An aspartate on one strand of the target faced two arginines on the helix of a 66-residue minibinder. The target was the methylated-DNA/protein-cysteine methyltransferase of Methylotuvimicrobium. All structures and binding effects described here were computed rather than measured, and may be mistaken.

Target sequence: MPFIVHWVSECQGAKNIRILQTPAGKLSVQRCGEVICGIDWLPGGPVMVSSLDNDDKQSFDPVENYWREPNAIVELKLLRRGSPFVQTVQDALLRIPFGTTLTYKDLAKVLDSAPRAVGGACRRNDYPLIVPCHRVVSVTGPGGYSGQTQGESMAVKLQLLAFEASFNQ

Starting binder: MRRYPLELDFEGYLIEVWLYVDDETGRPFFKFKPTGPSPGPVSREFLRDFFEELPRYIPVILRRLR

Computed backbone of the complex, before any changes:
Amino acid sequence: MPFIVHWVSECQGAKNIRILQTPAGKLSVQRCGEVICGIDWLPGGPVMVSSLDNDDKQSFDPVENYWREPNAIVELKLLRRGSPFVQTVQDALLRIPFGTTLTYKDLAKVLDSAPRAVGGACRRNDYPLIVPCHRVVSVTGPGGYSGQTQGESMAVKLQLLAFEASFNQ
Amino acid sequence: MRRYPLELDFEGYLIEVWLYVDDETGRPFFKFKPTGPSPGPVSREFLRDFFEELPRYIPVILRRLR
């Protein structure tokens, strides 16, 4: 998939915060210099607006290529966080291709771990969207997403999954 | 009363958000001020809706600054 993540161990400089209007909702992207140090879905969930594609837009965050040009390669620097186990889960998540999913059991088996431990690490994902925890589902349905309220968080996950499914049809 | 500036870039529209703590109650409140031109295609309606919802966004954003 088009996000190539370069992990860095530190970043310097003032934080800047960009809020992106996306089909899945408003996305906060926090950077320290050029290094992404946190991503959050903001309250409100997806907006059912078909006019988010605007070719007249003068400025574009590379993260937005997820929707604009899903085949384009985007290289991003992310601040490495979390325990060694969380980092291992993040690396495994990054291997899940656009438009595909794994179950929590599948991912736990790959990591020689337990589904509950993997689920916890997914909920602690500091970089939703880029580190694609939305591509991990439960055996009986989509599972949870990002520790948000059930309605809005689940709506974001479903929108991302639907977008990825529809793009390759 | 302590000022804690936070600059947001909403689709090219720059906004300063200042966090204050009420000296008597200890409760936080926010003030915000546009600080630059918006080079993006953000409509006036989206900006109005954004500012109405901004108080809901700030706690989420600030969570990572701790």

The aspartate was the target's D40, and its partners were the binder's R63 and R64. Elsewhere, the binder's first strand and the adjoining loop made backbone hydrogen bonds to the target's I17 and I19. Each round applied one or two changes to the running best, initially this starting binder, and was judged against it.

## Round 1: V60I

The binder's helical V60 rested against the target's D40, L42 and P43. Per the model, V60I probably lowered affinity. The variant could not be placed reliably, but the result suggested little room for an extra carbon.

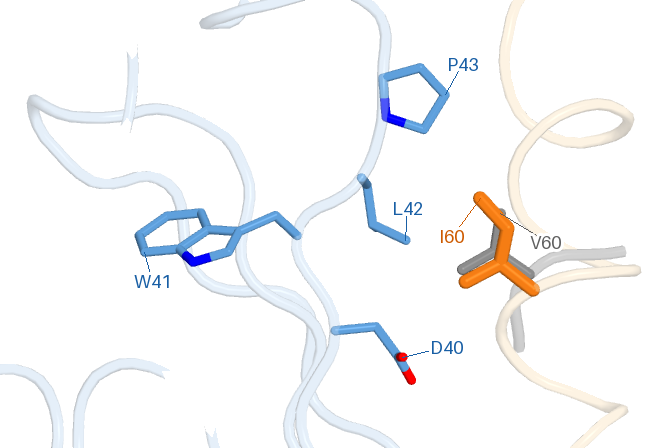
V60I beside target D40, L42 and P43, with the old side chain gray, the new one orange and target residues blue. Only one of the repeated predictions is pictured each time, with dashes for its possible hydrogen bonds; the text counts only contacts that most of the models share.

## Round 2: E7F

E7, on the binder's first strand, only grazed the target's I17. Introduced into the binder, E7F gave a predicted affinity that was severely compromised. No dependable structure emerged, and the faint original contact did not explain the loss.

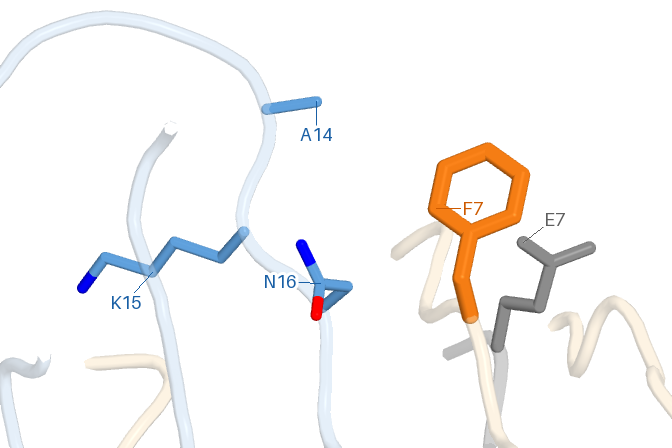
E7F near target A14, K15 and N16.

## Round 3: D9E+E11H

The binder's strand residue D9 and loop residue E11 formed salt bridges with the target's R18 and K57, respectively, alongside their backbone hydrogen bonds. In the prediction, D9E+E11H seemed to diminish affinity. The new contacts were uncertain, and either change might have disturbed a charge pair.

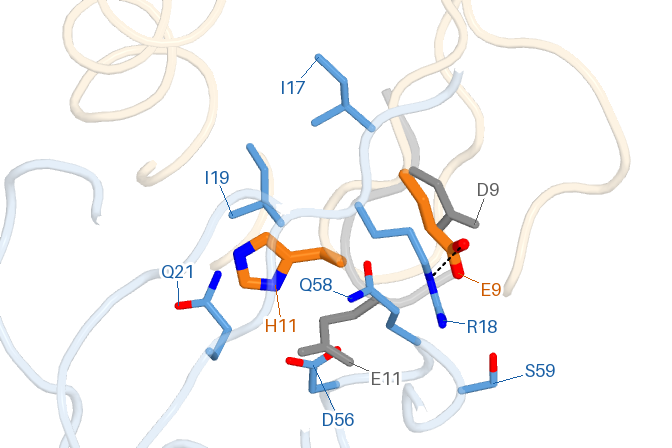
D9E+E11H with target I17, R18, I19 and Q21.

## Round 4: F46W

F46, on the binder's helix, brushed the target's Q21. With F46W, the binder's modelled hold loosened greatly. No clear arrangement was found; the larger ring may have crowded either the interface or the binder's own fold.

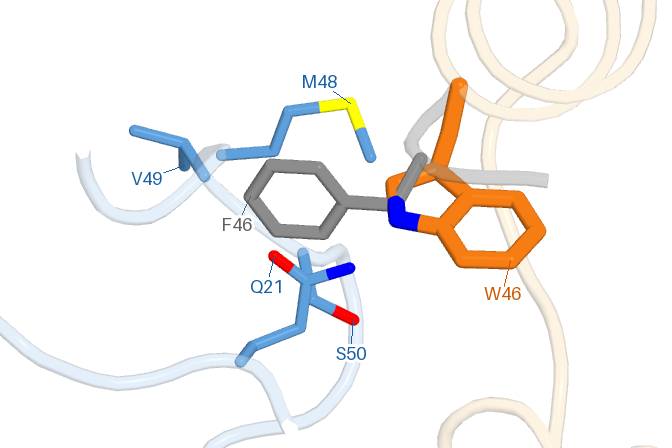
F46W near target Q21, M48, V49 and S50.

## Round 5: R64S

Near the helix end, the binder's R64 formed salt bridges with the target's D40 and D126 and hydrogen bonds to the backbone of I39 and D126. R64S sent predicted binding far below the running best. Its contacts were unresolved, but short, neutral serine presumably could not replace that network.

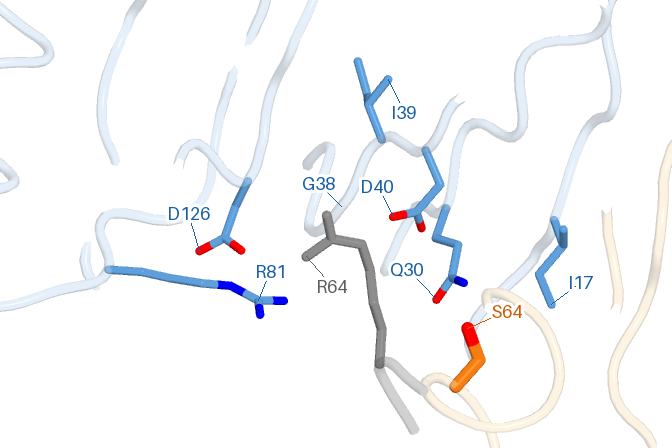
R64S laid onto the earlier pose, with target I39, D40 and D126.

## Round 6: F50M+Y57E

On the binder's helix, F50 touched the target's I19 and K26, while Y57 covered the target's K26, L42 and P43. Per the model, F50M+Y57E probably lowered affinity sharply. Placement was unreliable. Losing two aromatic rings plausibly removed nonpolar packing, though neither change could be blamed alone.

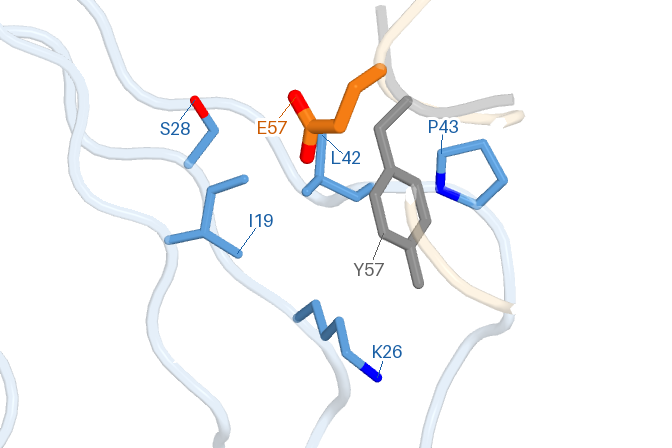
Y57E superimposed on the earlier pose, with target K26, L42 and P43.

## Round 7: R56A

The binder's helical R56 leaned on the target's P43 and paired with its E152. Once introduced, R56A left computed affinity badly compromised. The complex was poorly defined, possibly because alanine offered neither the reach nor the charge for that salt bridge.

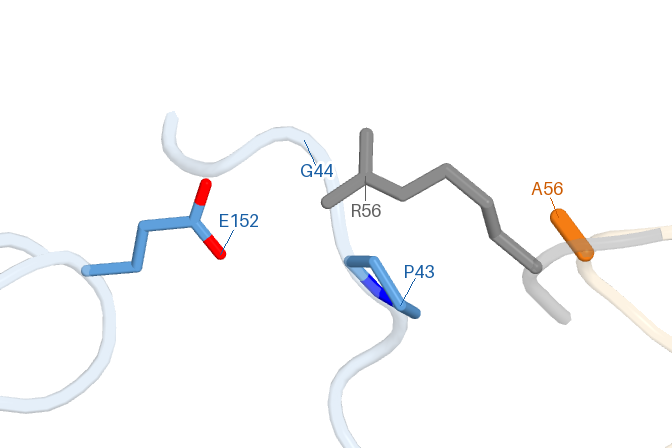
R56A with target P43, G44 and E152.

## Round 8: R56Y+Y57W

The binder's R56 and Y57 both met the target's loop at P43. R56Y+Y57W seemed to diminish predicted affinity greatly. Without a trustworthy structure, the lost charge opposite the target's E152 and the added ring bulk remained alternative explanations.

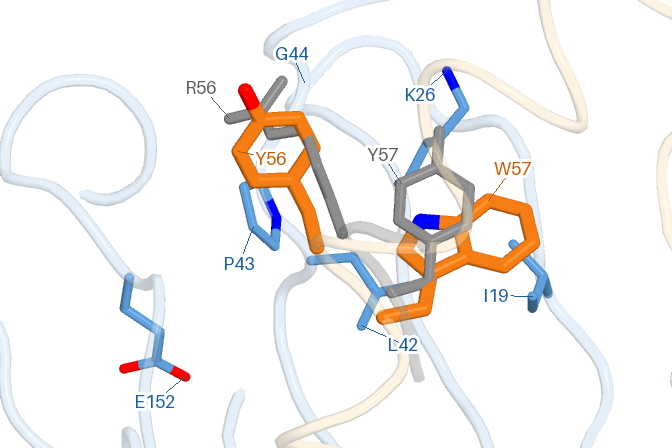
R56Y+Y57W with target K26, L42, P43 and E152.

## Round 9: R64N

Besides bridging two aspartates, the binder's R64 lay against the target's Q30 and G38. With R64N, the computed hold loosened, though less than with serine. The geometry stayed unsettled. An amide might have kept some hydrogen bonding, but could not form salt bridges.

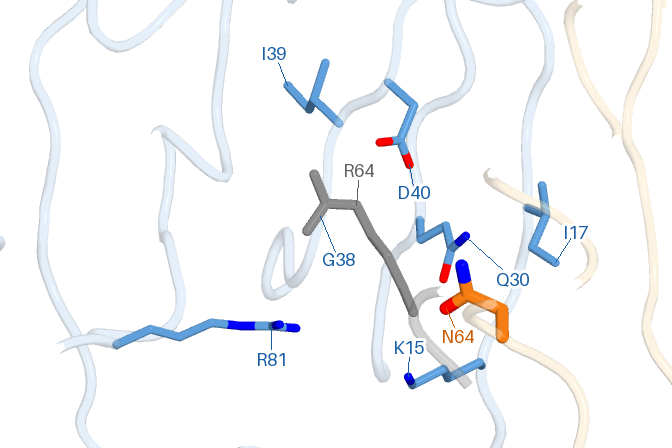
R64N laid onto the earlier pose, with target Q30, G38 and D40.

## Round 10: Y57R

The binder's Y57 spanned the target's K26, L42 and P43. Y57R put predicted binding far below the running best. No firm contacts could be assigned, but arginine probably suited the nonpolar loop poorly and may have been repelled by the lysine.

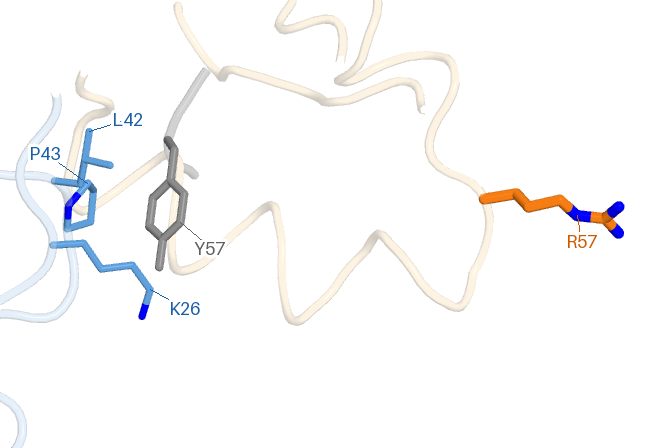
Y57R overlaid on the earlier pose, with target K26, L42 and P43.

## Round 11: P28A

P28, on the binder's third strand, had no lasting contact with the target. According to the model, P28A probably lowered affinity a great deal, and the binding mode became uncertain. Contacts gave no explanation; the rigid proline may have supported the binder's fold.

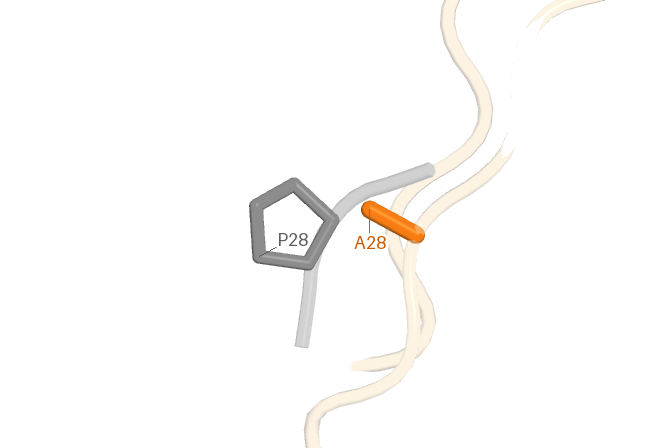
P28A laid onto the earlier pose, with no target residue close enough to draw.

## Round 12: F10W+R56W

The binder's strand residue F10 touched the target's I19 and K26, and its R56 reached the target's E152. Introduced together, F10W+R56W gave a heavily compromised predicted affinity. No reliable complex resulted. The lost salt bridge was a plausible cause, as with R56A, but either tryptophan could also have crowded the interface.

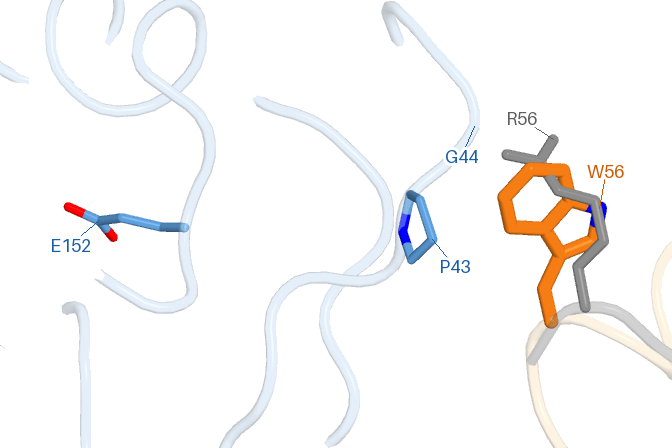
R56W beside target P43, G44 and E152.

## Round 13: L8W+E11F

The binder's strand residue L8 lay on the target's I17 and I19, while its E11 paired with the target's K57. L8W+E11F seemed to diminish modelled affinity. With the new contacts undetermined, added bulk could not be separated from lost charge.

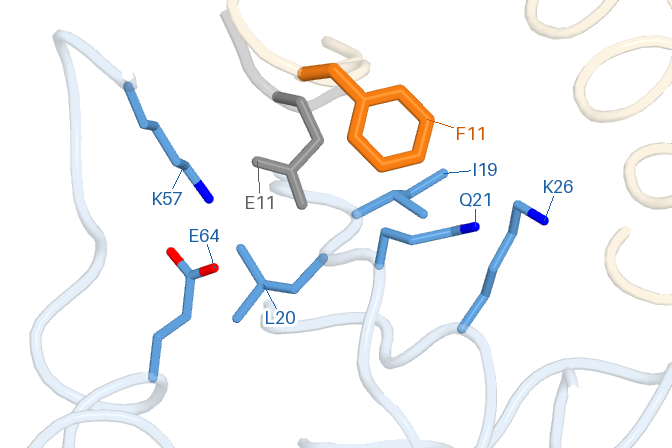
E11F overlaid on the earlier pose, with target Q21, K57 and E64.

## Round 14: R64I

The binder's R64 engaged the target's D40 and D126 despite the like charge of the target's R81 nearby. With R64I, the predicted hold loosened drastically, leaving no dependable structure. Three neutral replacements had now lost ground, suggesting that this site favored a long, positive side chain.

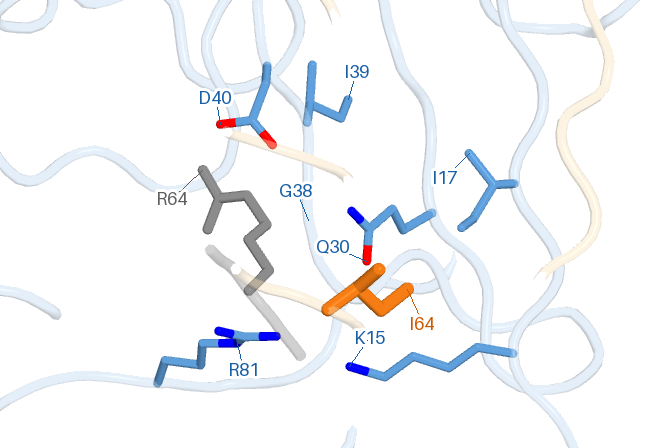
R64I superimposed on the earlier pose, with target Q30, D40 and R81.

## Round 15: L6W

L6, on the binder's first strand, sat against the target's I17. L6W brought computed binding down relative to the running best, still the starting binder. The placement was doubtful, and tryptophan may have been too large to sit beside the isoleucine.

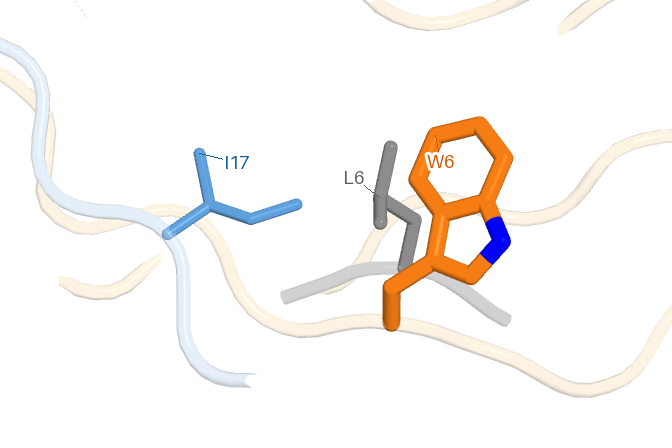
L6W laid onto the earlier pose, beside target I17.

## Round 16: I58L

I58, on the binder's helix, made no persistent contact with the target. Per the model, I58L probably boosted affinity, and the variant became the running best.

Leucine made no regular contact either, but the binder shifted. Its Y4 now touched the target's K15, and its P5 met the target's N16 and made a backbone hydrogen bond with I17. The binder's L8 and D9 lost their contacts with the target's I17, and D9 no longer rested on the target's R18. Moving the side chain's branch point may have repacked the binder and let its first strand slide along the target's.

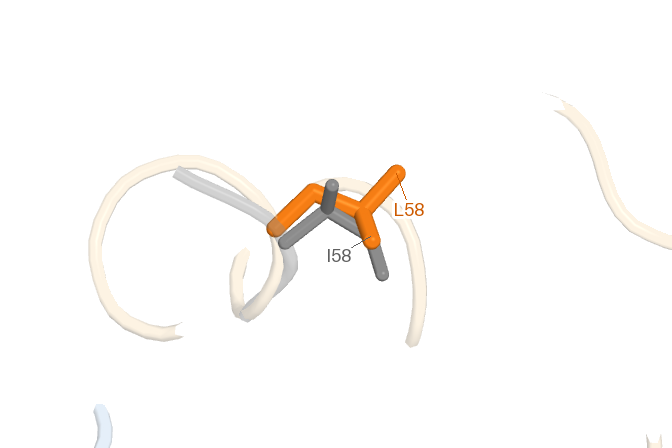
I58L, with no target residue near enough to draw.

## Round 17: D9V

In the shifted complex, the binder's D9 bonded to the backbone of the target's I19, touched Q21 and paired with K57, but lay near the target's negative E64. Introduced into the binder, D9V gave an improved predicted affinity and was carried forward.

Valine nestled against the target's R18, L20 and F60, with backbone hydrogen bonds to both I19 and Q21. The binder's E11 took over the salt bridge to the target's K57, while its E7 and F10 gained packing on the target's R18 and Q21, respectively. A nonpolar, strand-favoring residue probably suited this patch better and relieved the repulsion between acids.

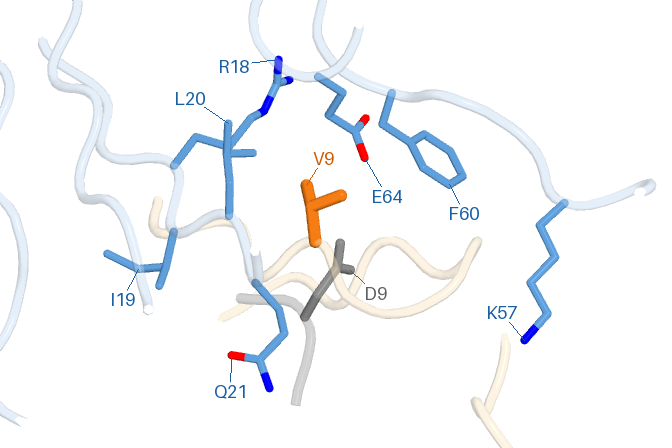
D9V among target R18, L20, K57, F60 and E64.

## Round 18: P5K+L6V

On the binder's first strand, P5 touched the target's N16 and bonded to the backbone of I17, while L6 now lay on the target's I17 and I19. P5K+L6V seemed to enhance computed affinity, and both changes were kept.

The binder's K5 retained the backbone bond without forming a salt bridge, and its V6 touched only the target's I17. On the helix, L65 gained contact with the target's Q30, and I61 lost contact with the target's I17. Removing proline and adding valine could each have favored a regular strand, but their contributions were not separated.

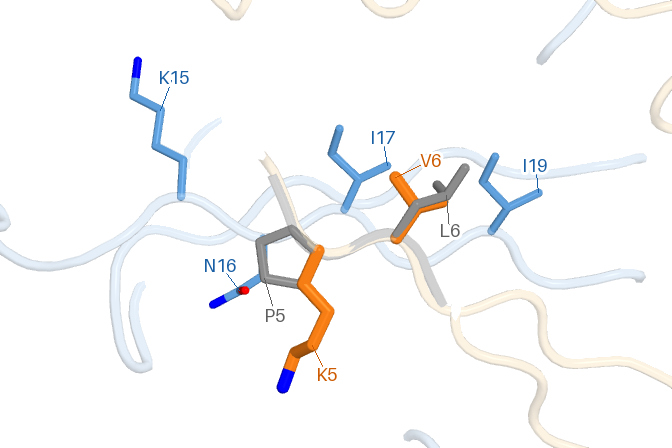
P5K+L6V with target K15, N16, I17 and I19.

## Round 19: L8E

The binder's L8 now rested on the target's I19. With L8E, the modelled hold loosened greatly, so leucine stayed.

Glutamate still touched that isoleucine and even formed a salt bridge with the target's K26. However, the binder's V9 lost its packing on the target's R18 and traded its backbone-to-backbone bond with the target's Q21 for another hydrogen bond to that residue, which also lost contact with the binder's F10. The new charge pair apparently could not repay the weaker strand pairing and the cost of placing an acid against a nonpolar surface.

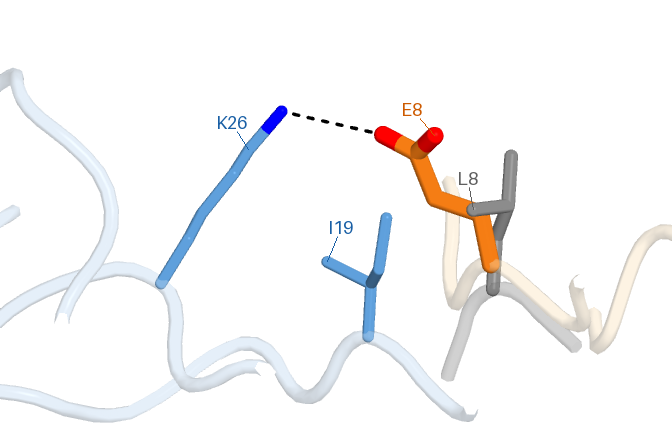
L8E beside target I19 and K26.

## The resulting design

The best design overall came from round 18, carried P5K+L6V+D9V+I58L, and was predicted to bind far better than the start.

Final binder: MRRYKVELVFEGYLIEVWLYVDDETGRPFFKFKPTGPSPGPVSREFLRDFFEELPRYLPVILRRLR

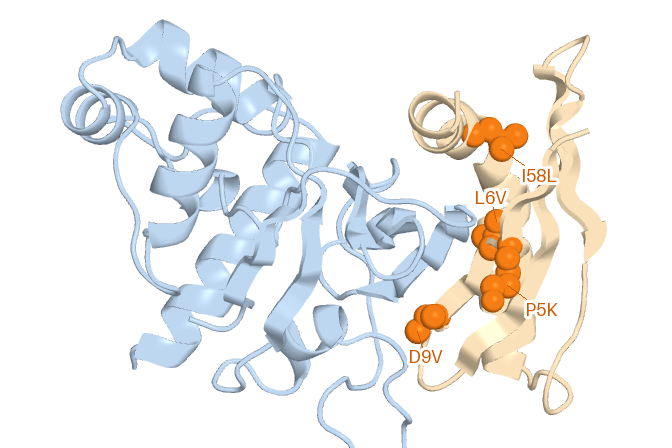
The whole final complex, with the target pale blue, the binder pale orange and side chains that differ from the start as orange spheres.

The predictions favored a binder strand whose positions 5, 7 and 9 paired with the backbone of the target's I17, I19 and Q21. Modest nonpolar side chains suited binder positions 6, 8 and 9, while glutamates at 7 and 11 met the target's R18 and K57.

On the binder's helix, they favored arginine at 56 for the target's E152, and at 64 for its D40 and D126. Tyrosine at 57 and valine at 60 covered the target's loop around L42. Away from direct contact, the binder did better with leucine at 58 and with proline retained at 28.

The predictions argued against removing either arginine, placing a charge at binder position 8 or 57, or adding aromatic bulk: every variant with a new or enlarged aromatic ring fared worse, although several carried a second change.